Client: The target is a STAS domain-containing protein from Desulfobacula sp.

Target sequence: MEPSVSIKDITIKNINGKTVLGPVTSLTHKNCEQLERFFKNLLTKGVVDIVIDMKSVPLLDSCALELLVEMKNQLKKKGSDLIISDMNDVCTDILVCVKLINEFKIISTKKSRL

Starting minibinder: SILERLIEALEENPGSPGALYALMLDFARENNIKDPDEVQKSVMKEIEKYVKDEEAKEKILSLLQSKKFLEQFREYFRRLLEQ

In silico complex, binder last:
Amino acid sequence: MEPSVSIKDITIKNINGKTVLGPVTSLTHKNCEQLERFFKNLLTKGVVDIVIDMKSVPLLDSCALELLVEMKNQLKKKGSDLIISDMNDVCTDILVCVKLINEFKIISTKKSRL
Amino acid sequence: SILERLIEALEENPGSPGALYALMLDFARENNIKDPDEVQKSVMKEIEKYVKDEEAKEKILSLLQSKKFLEQFREYFRRLLEQ
């Protein structure tokens, strides 16, 4: 069976030798399976330099948090680490509140302070 | 579990909206609720039952009743249902 998936989309880009996965809406139980599928496919191809671009992600749920932790653990097993970029204040607050903020390598692509 | 951490985070940081938004989305999924106003009412009942720290409880309930908070939650939930 080949189910037709109506994608509300996760972008994939190569930038400076890194593979960048960019969810375009909240990362929740509705799309975590798709993100996980892209991630696992990258691992089977030997890709370990992976960034999750969060600039278009307004909110996370518990499924998303569990997936991010699992992706980090899998990359650590391969001698790499997960990079998360451009989280908004709401998502950052969630990570701080659940005491996961220090578990991730979080970067900013330099935003104005306005 | 991460869900348990969200519940604990609410008790420790009752004025922080992020954890409350995430909990409301999780609650709606687990109870198959499609109406954000029903989610809000049901979560208030759960907060009344299960949060023991009275000061934390009052802050969480106040946030749940905030117009600005609910408008933002309705937008998150509307977009979630469009997926």
């Amino acid at each position: 069976m080949e189910p037709s998936v109506s994608i509300k989309d996760i972008t994939i880009k190569n930038i400076n030798g890194k593979t960048v996965l960019g969810p375009v809406t909240s990362l929740t139980h509705k799309n975590c399976e798709q993100l996980e599928r892209f991630f696992k496919n990258l691992l089977t191809k030997g890709v370990v330099d992976i960034v999750i671009d969060m600039k278009s992600v307004p909110l996370l749920d518990s499924c998303a948090l569990e997936l991010l932790v699992e992706m980090k653990n899998q990359l650590k097993k391969k001698g790499s680490d997960l990079i998360i970029s451009d989280m908004n204040d709401v998502c950052t607050d969630i990570l701080v509140c659940v005491k996961l903020i220090n578990e991730f390598k979080i970067i900013s692509t330099k935003k104005s302070r306005l | 579990s991460i869900l348990e951490r969200l519940i604990e985070a609410l008790e420790e940081n009752p004025g922080s909206p992020g954890a409350l938004y995430a909990l409301m989305l999780d609650f709606a999924r687990e109870n198959n609720i499609k109406d954000p106003d029903e989610v809000q009412k049901s979560v208030m009942k759960e907060i009344e039952k299960y949060v023991k720290d009275e000061e934390a409880k009052e802050k969480i309930l106040s946030l749940l009743q905030s117009k600005k908070f609910l408008e933002q939650f309705r937008e998150y939930f509307r977009r979630l249902l469009e997926q």

Consultant: All structures and outcomes here are computed predictions, not measurements.

Client: The first round makes L6F and A22G in the binder. Leu6 rests against target Ser62 and Val98, while Ala22 grazes target Leu60, Asp61 and Ile94. What happens?

Consultant: Predicted affinity falls sharply, and no reliable pose emerges. Phenylalanine may crowd the interface, or glycine may loosen helix 2.

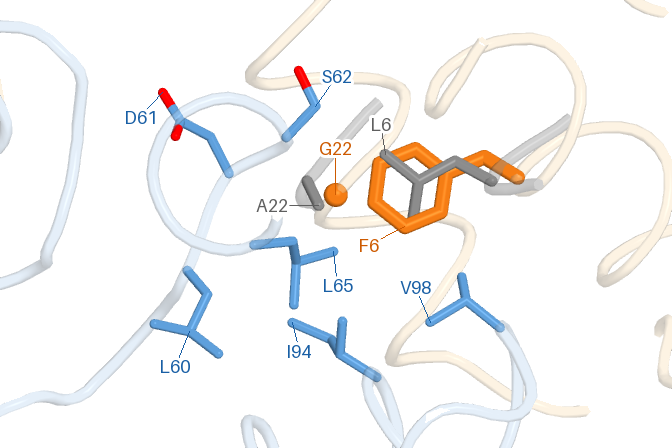
L6F and A22G near target Ser62, Ile94 and Val98, with old side chains gray, new ones orange and target residues blue. These views use one predicted model apiece and draw its polar contacts as dashes; the discussion ignores those that don't recur across predictions.

Client: What about I2M and P17K? Ile2, in helix 1, meets target Ser62, Leu65 and Glu66; Pro17, in helix 2, skims target Asp93.

Consultant: The pair ranks higher and becomes the incumbent. Met2 keeps those contacts, adding target Leu100 and a backbone hydrogen bond to Glu66. Its reach may help, though Lys17, still skimming Asp93, could contribute.

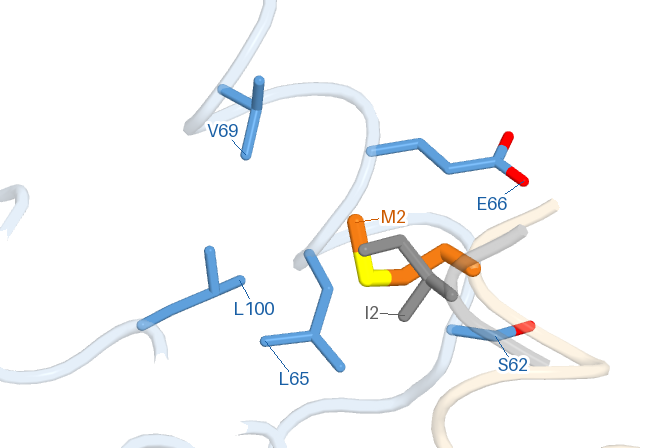
I2M beside target Ser62, Leu65, Glu66 and Leu100.

Client: And L80P with Q83N? Leu80, in helix 5, touches target Thr28; the terminal Gln83 brushes target Asp9 and Lys30.

Consultant: They are predicted to be deleterious. Neither new residue holds a steady contact, and proline may distort the helix.

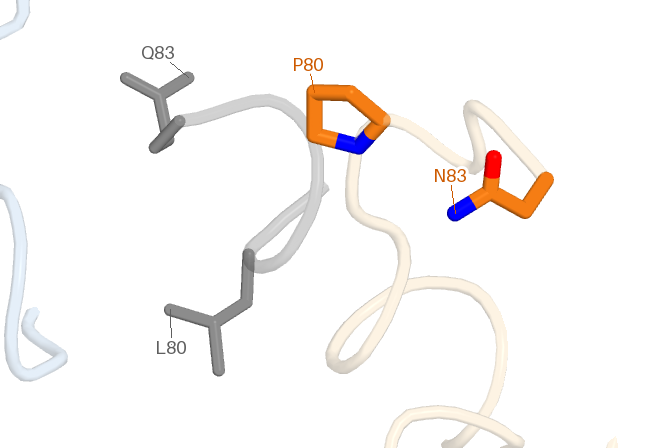
L80P and Q83N, with the old binder overlaid on the new pose.

Client: Next come L6A and Y76H. Leu6 now lightly touches target Ser62, Ile94 and Val98; Tyr76, in helix 5, covers target Pro58 and Leu59.

Consultant: This ranks far lower, without a dependable pose. Both substitutions shrink a side chain, possibly sacrificing hydrophobic packing.

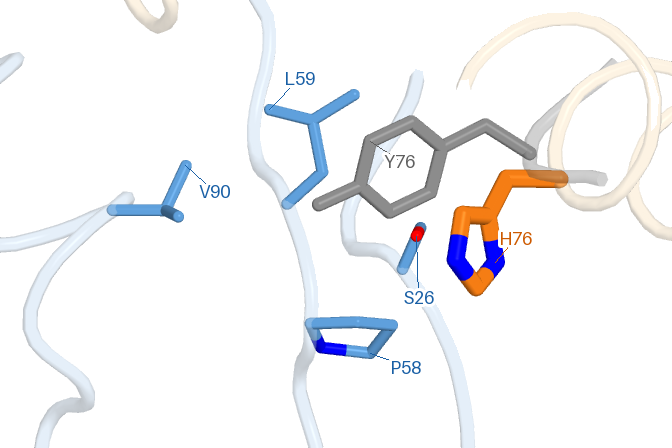
Y76H overlaid on the earlier pose, near target Pro58 and Leu59.

Client: How do L3R and Y76L fare? Leu3 grazes target Ser62, and Tyr76 still covers target Pro58 and Leu59.

Consultant: They are predicted to be severely damaging, leaving no credible complex. That patch may prefer tyrosine's broad ring, but arginine could also disturb helix 1.

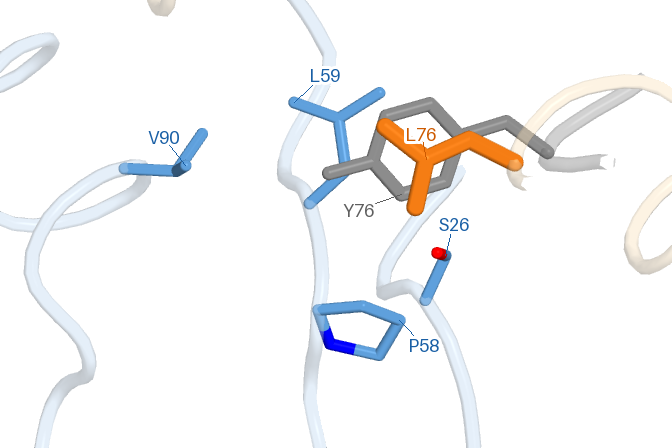
Y76L near target Pro58 and Leu59.

Client: What of K17G and A22N? Lys17 skims target Asp93; Ala22 just reaches target Leu60, Asp61 and Ile94.

Consultant: Predicted affinity falls. Asn22 hydrogen-bonds to target Ser62 and the Leu60 backbone, but binder Met2 loses target Leu65 and Leu100. The polar bonds may not repay that lost packing, or glycine may weaken the helix.

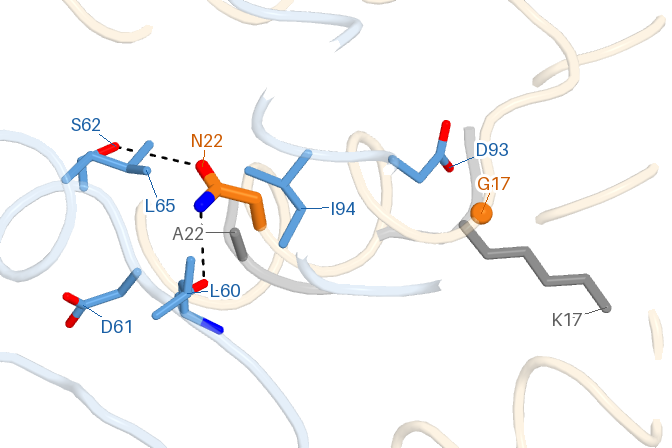
A22N and K17G near target Leu60, Ser62 and Asp93.

Client: And L3V with D26H? Leu3 brushes target Ser62; Asp26, in helix 2, hydrogen-bonds to that serine, close to target Asp61.

Consultant: The variant ranks much lower and has no trustworthy pose. Although a like-charge pairing disappears, the serine bond may matter more. Valine's share is unresolved.

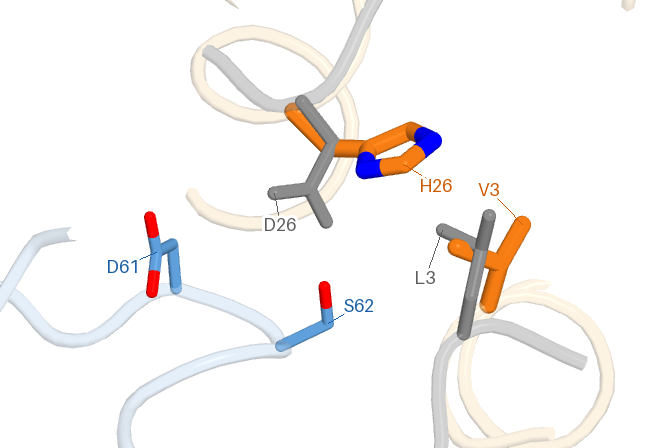
D26H and L3V near target Asp61 and Ser62.

Client: This round pairs M2L with Y76V. Met2 contacts target Ser62, Leu65, Glu66 and Leu100; Tyr76 lies on target Pro58 and Leu59.

Consultant: Predicted affinity drops steeply, and the binder's placement is uncertain. All three Tyr76 replacements fare alike, suggesting the tyrosine matters, though each comes with another substitution.

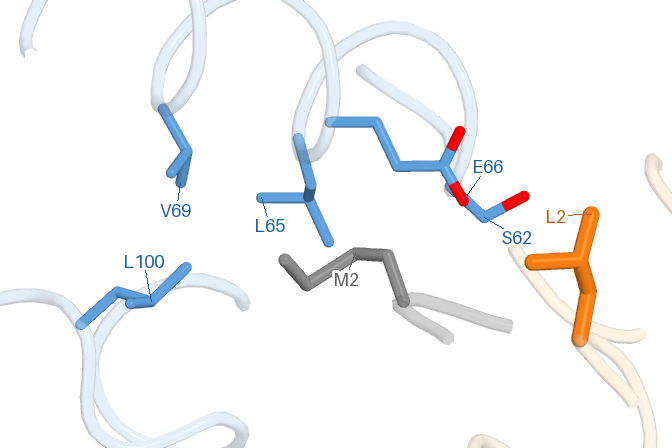
M2L overlaid on the earlier pose, near target Leu65, Glu66 and Leu100.

Client: What about L25I and D53N? Leu25, in helix 2, leans on target Leu59; loop residue Asp53 has no steady target contact.

Consultant: They are predicted to be strongly advantageous, and both join the incumbent. Ile25 sits against target Asp61 instead, and binder Gly18 regains a backbone hydrogen bond to target Asp93, lost in round two. Branching nearer the backbone may reseat the helix. Asn53 makes no steady contact, but removing a negative charge could help near these acidic residues.

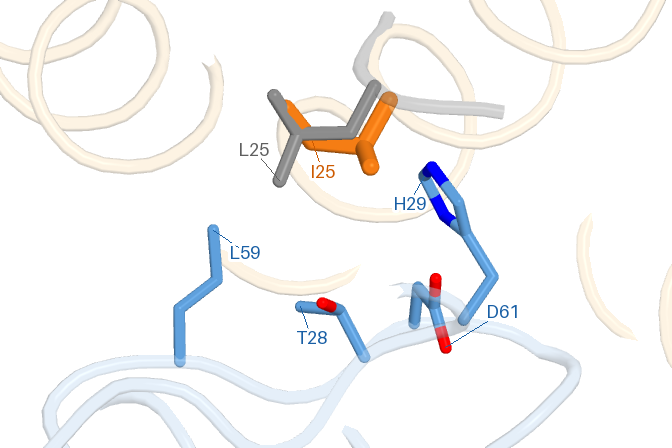
L25I near target Leu59 and Asp61.

Client: Next are E12Q and S16T. Glu12, in helix 1, forms a salt bridge with target Lys99; loop residue Ser16 hydrogen-bonds to target Asp93.

Consultant: That ranks far lower. Gln12 only grazes Lys99, Thr16 rests on target Cys97, and binder positions 16 and 18 both lose their Asp93 bonds. Losing these polar anchors probably explains the fall.

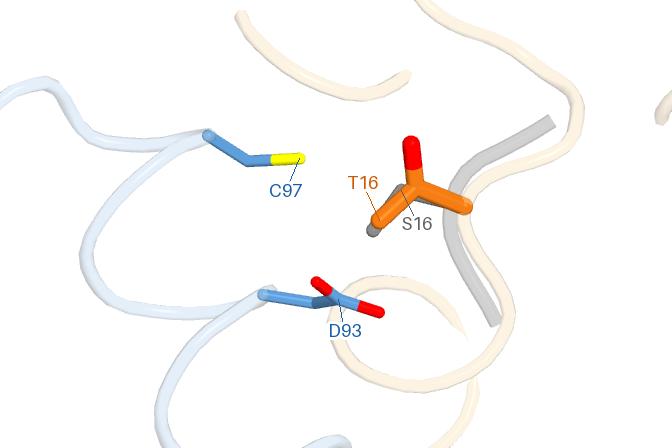
S16T near target Asp93 and Cys97.

Client: And A9K with L81V? Ala9, in helix 1, nestles against target Cys97 and Val98; Leu81 brushes target Lys30.

Consultant: The pair is predicted to be damaging. Both positions keep their partners, but binder Met2 loses target Leu65 and Leu100, and binder Arg5 loses target Val98. Lysine's bulk may displace helix 1.

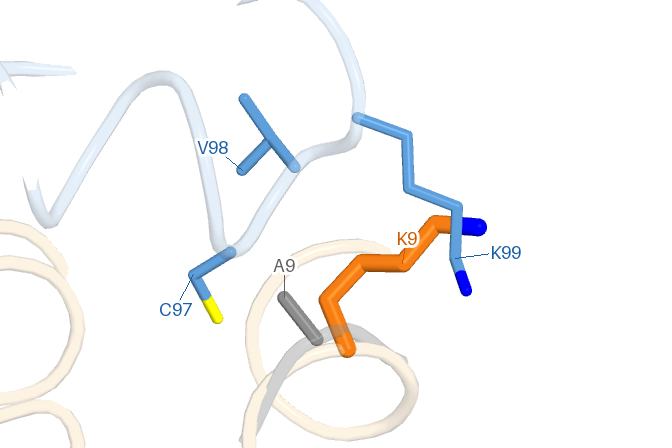
A9K near target Cys97, Val98 and Lys99.

Client: How about A9G and R29Y? Ala9 still meets target Cys97 and Val98; Arg29, in helix 2, lies against target His29.

Consultant: Predicted affinity rises, and both are carried forward. Tyr29 keeps the histidine contact, which may suit an aromatic ring. Gly9 only skims Cys97, while binder Ala19 now settles against it. Neither substitution can take sole credit.

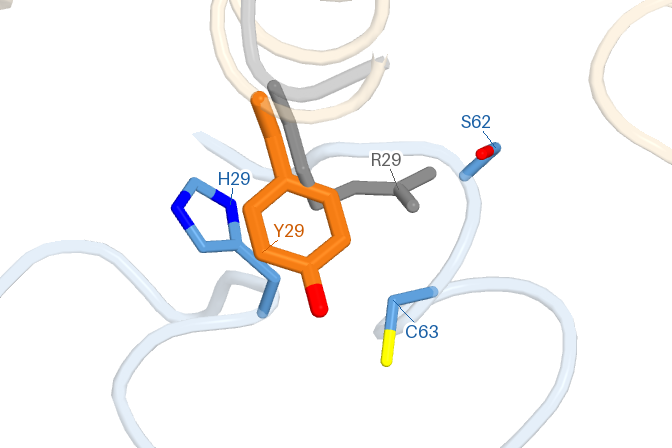
R29Y near target His29, Ser62 and Cys63.

Client: What do M2A and L80F do? Met2 contacts target Ser62, Leu65, Glu66 and Leu100; Leu80 touches target Thr28 and Lys30.

Consultant: Together they are predicted to be neutral, so the incumbent stays. Ala2 gives up Leu100, Phe80 keeps both partners, and backbone hydrogen bonds form to Glu66 and Lys30. Gains and losses may cancel.

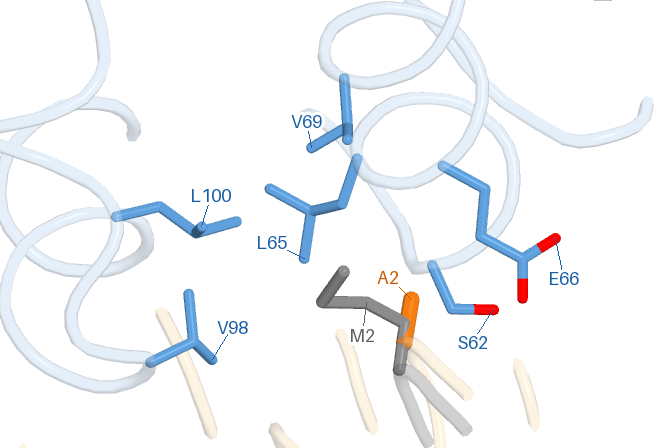
M2A near target Ser62, Leu65, Glu66 and Leu100.

Client: And S16W with Y29D? Ser16 bonds to target Asp93 and touches target Cys97; Tyr29 rests on target His29.

Consultant: They are predicted to be highly deleterious. Trp16 spreads over target Asp93, Val96 and Cys97, but both hydrogen bonds to Asp93 vanish, as in the S16T round. Packing seems a poor replacement for them. Binder Asp29 still meets the histidine, though it adds negative charge.

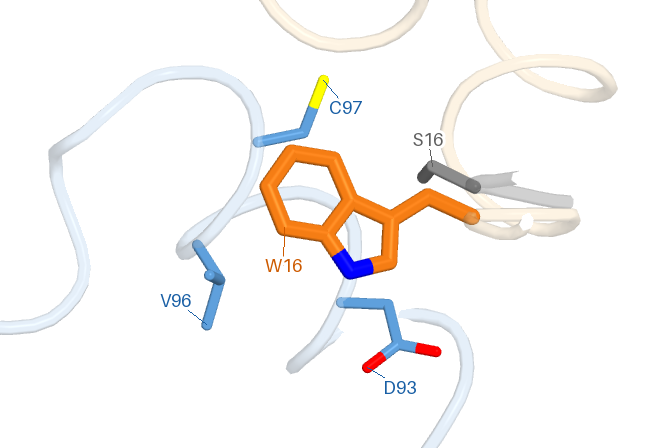
S16W near target Asp93, Val96 and Cys97.

Client: What about L6W and G18M? Leu6 contacts target Val98, and Gly18 makes its backbone bond to target Asp93.

Consultant: The design ranks far lower, with no convincing pose. Either larger side chain could prevent a close approach.

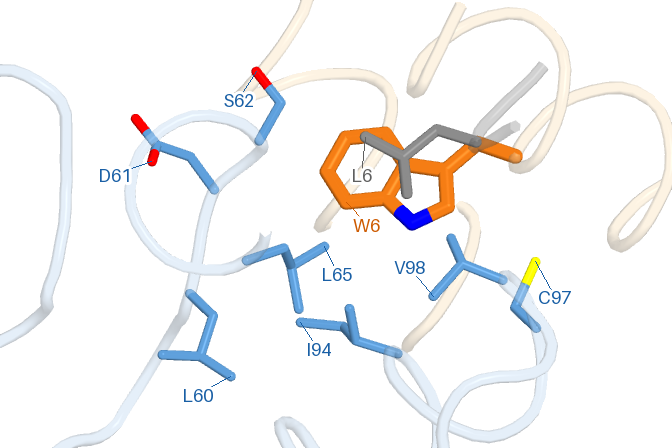
L6W near target Ser62, Leu65, Ile94 and Val98.

Client: And K17R with A19E? Lys17 skims target Asp93, while Ala19 sits against target Cys97.

Consultant: Predicted affinity plunges, and no pose is reliable. Arginine preserves the charge, so suspicion falls on glutamate, which could crowd Cys97 and repel Asp93.

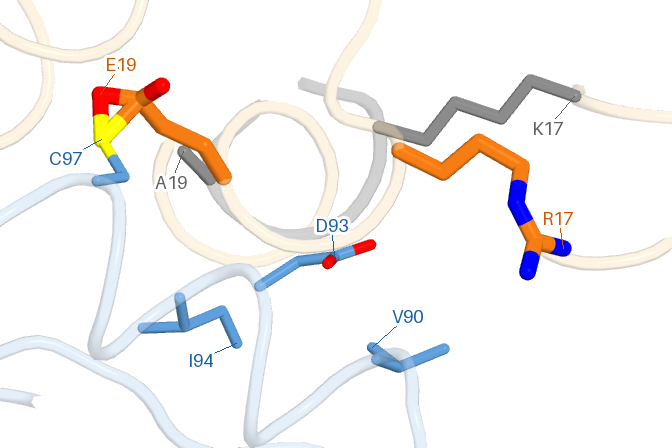
A19E and K17R near target Asp93, Ile94 and Cys97.

Client: Which design ranks highest overall?

Consultant: The round twelve design, carrying I2M, A9G, P17K, L25I, R29Y and D53N. It ranks far above the start, with a confidently predicted interface.

Final sequence: SMLERLIEGLEENPGSKGALYALMIDFAYENNIKDPDEVQKSVMKEIEKYVKNEEAKEKILSLLQSKKFLEQFREYFRRLLEQ

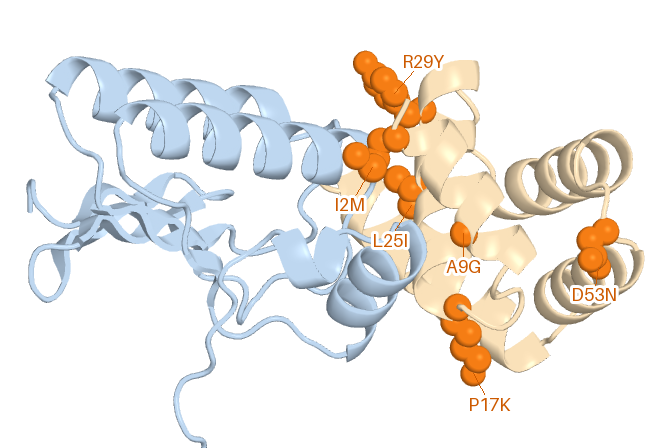
The final complex, with the target pale blue, the binder pale orange and changed side chains as orange spheres.

Client: So what does this target want from a binder?

Consultant: The predictions favor packing flanked by well-placed polar anchors, although paired substitutions leave individual roles inferred. The anchors are an acidic Glu12 for target Lys99, a small Ser16 and the Gly18 backbone for target Asp93, and Asp26 for target Ser62.

For packing, they favor aliphatic Met2 and Leu6, with Arg5, across target Leu65, Val98 and Leu100, and Ile25 beside target Asp61. Aromatic Tyr21 and Tyr76 cover target Leu59, Tyr29 meets target His29, and a hydrophobic residue at binder position 80 serves target Thr28 and Lys30.

They also favor small side chains at binder positions 9, 18 and 19, and alanine at 22. They disfavor variants that resize Leu6, replace Tyr76, put proline in helix 5, add acids at 19 or 29, or trade the hydrogen bonds to target Asp93 for bulk.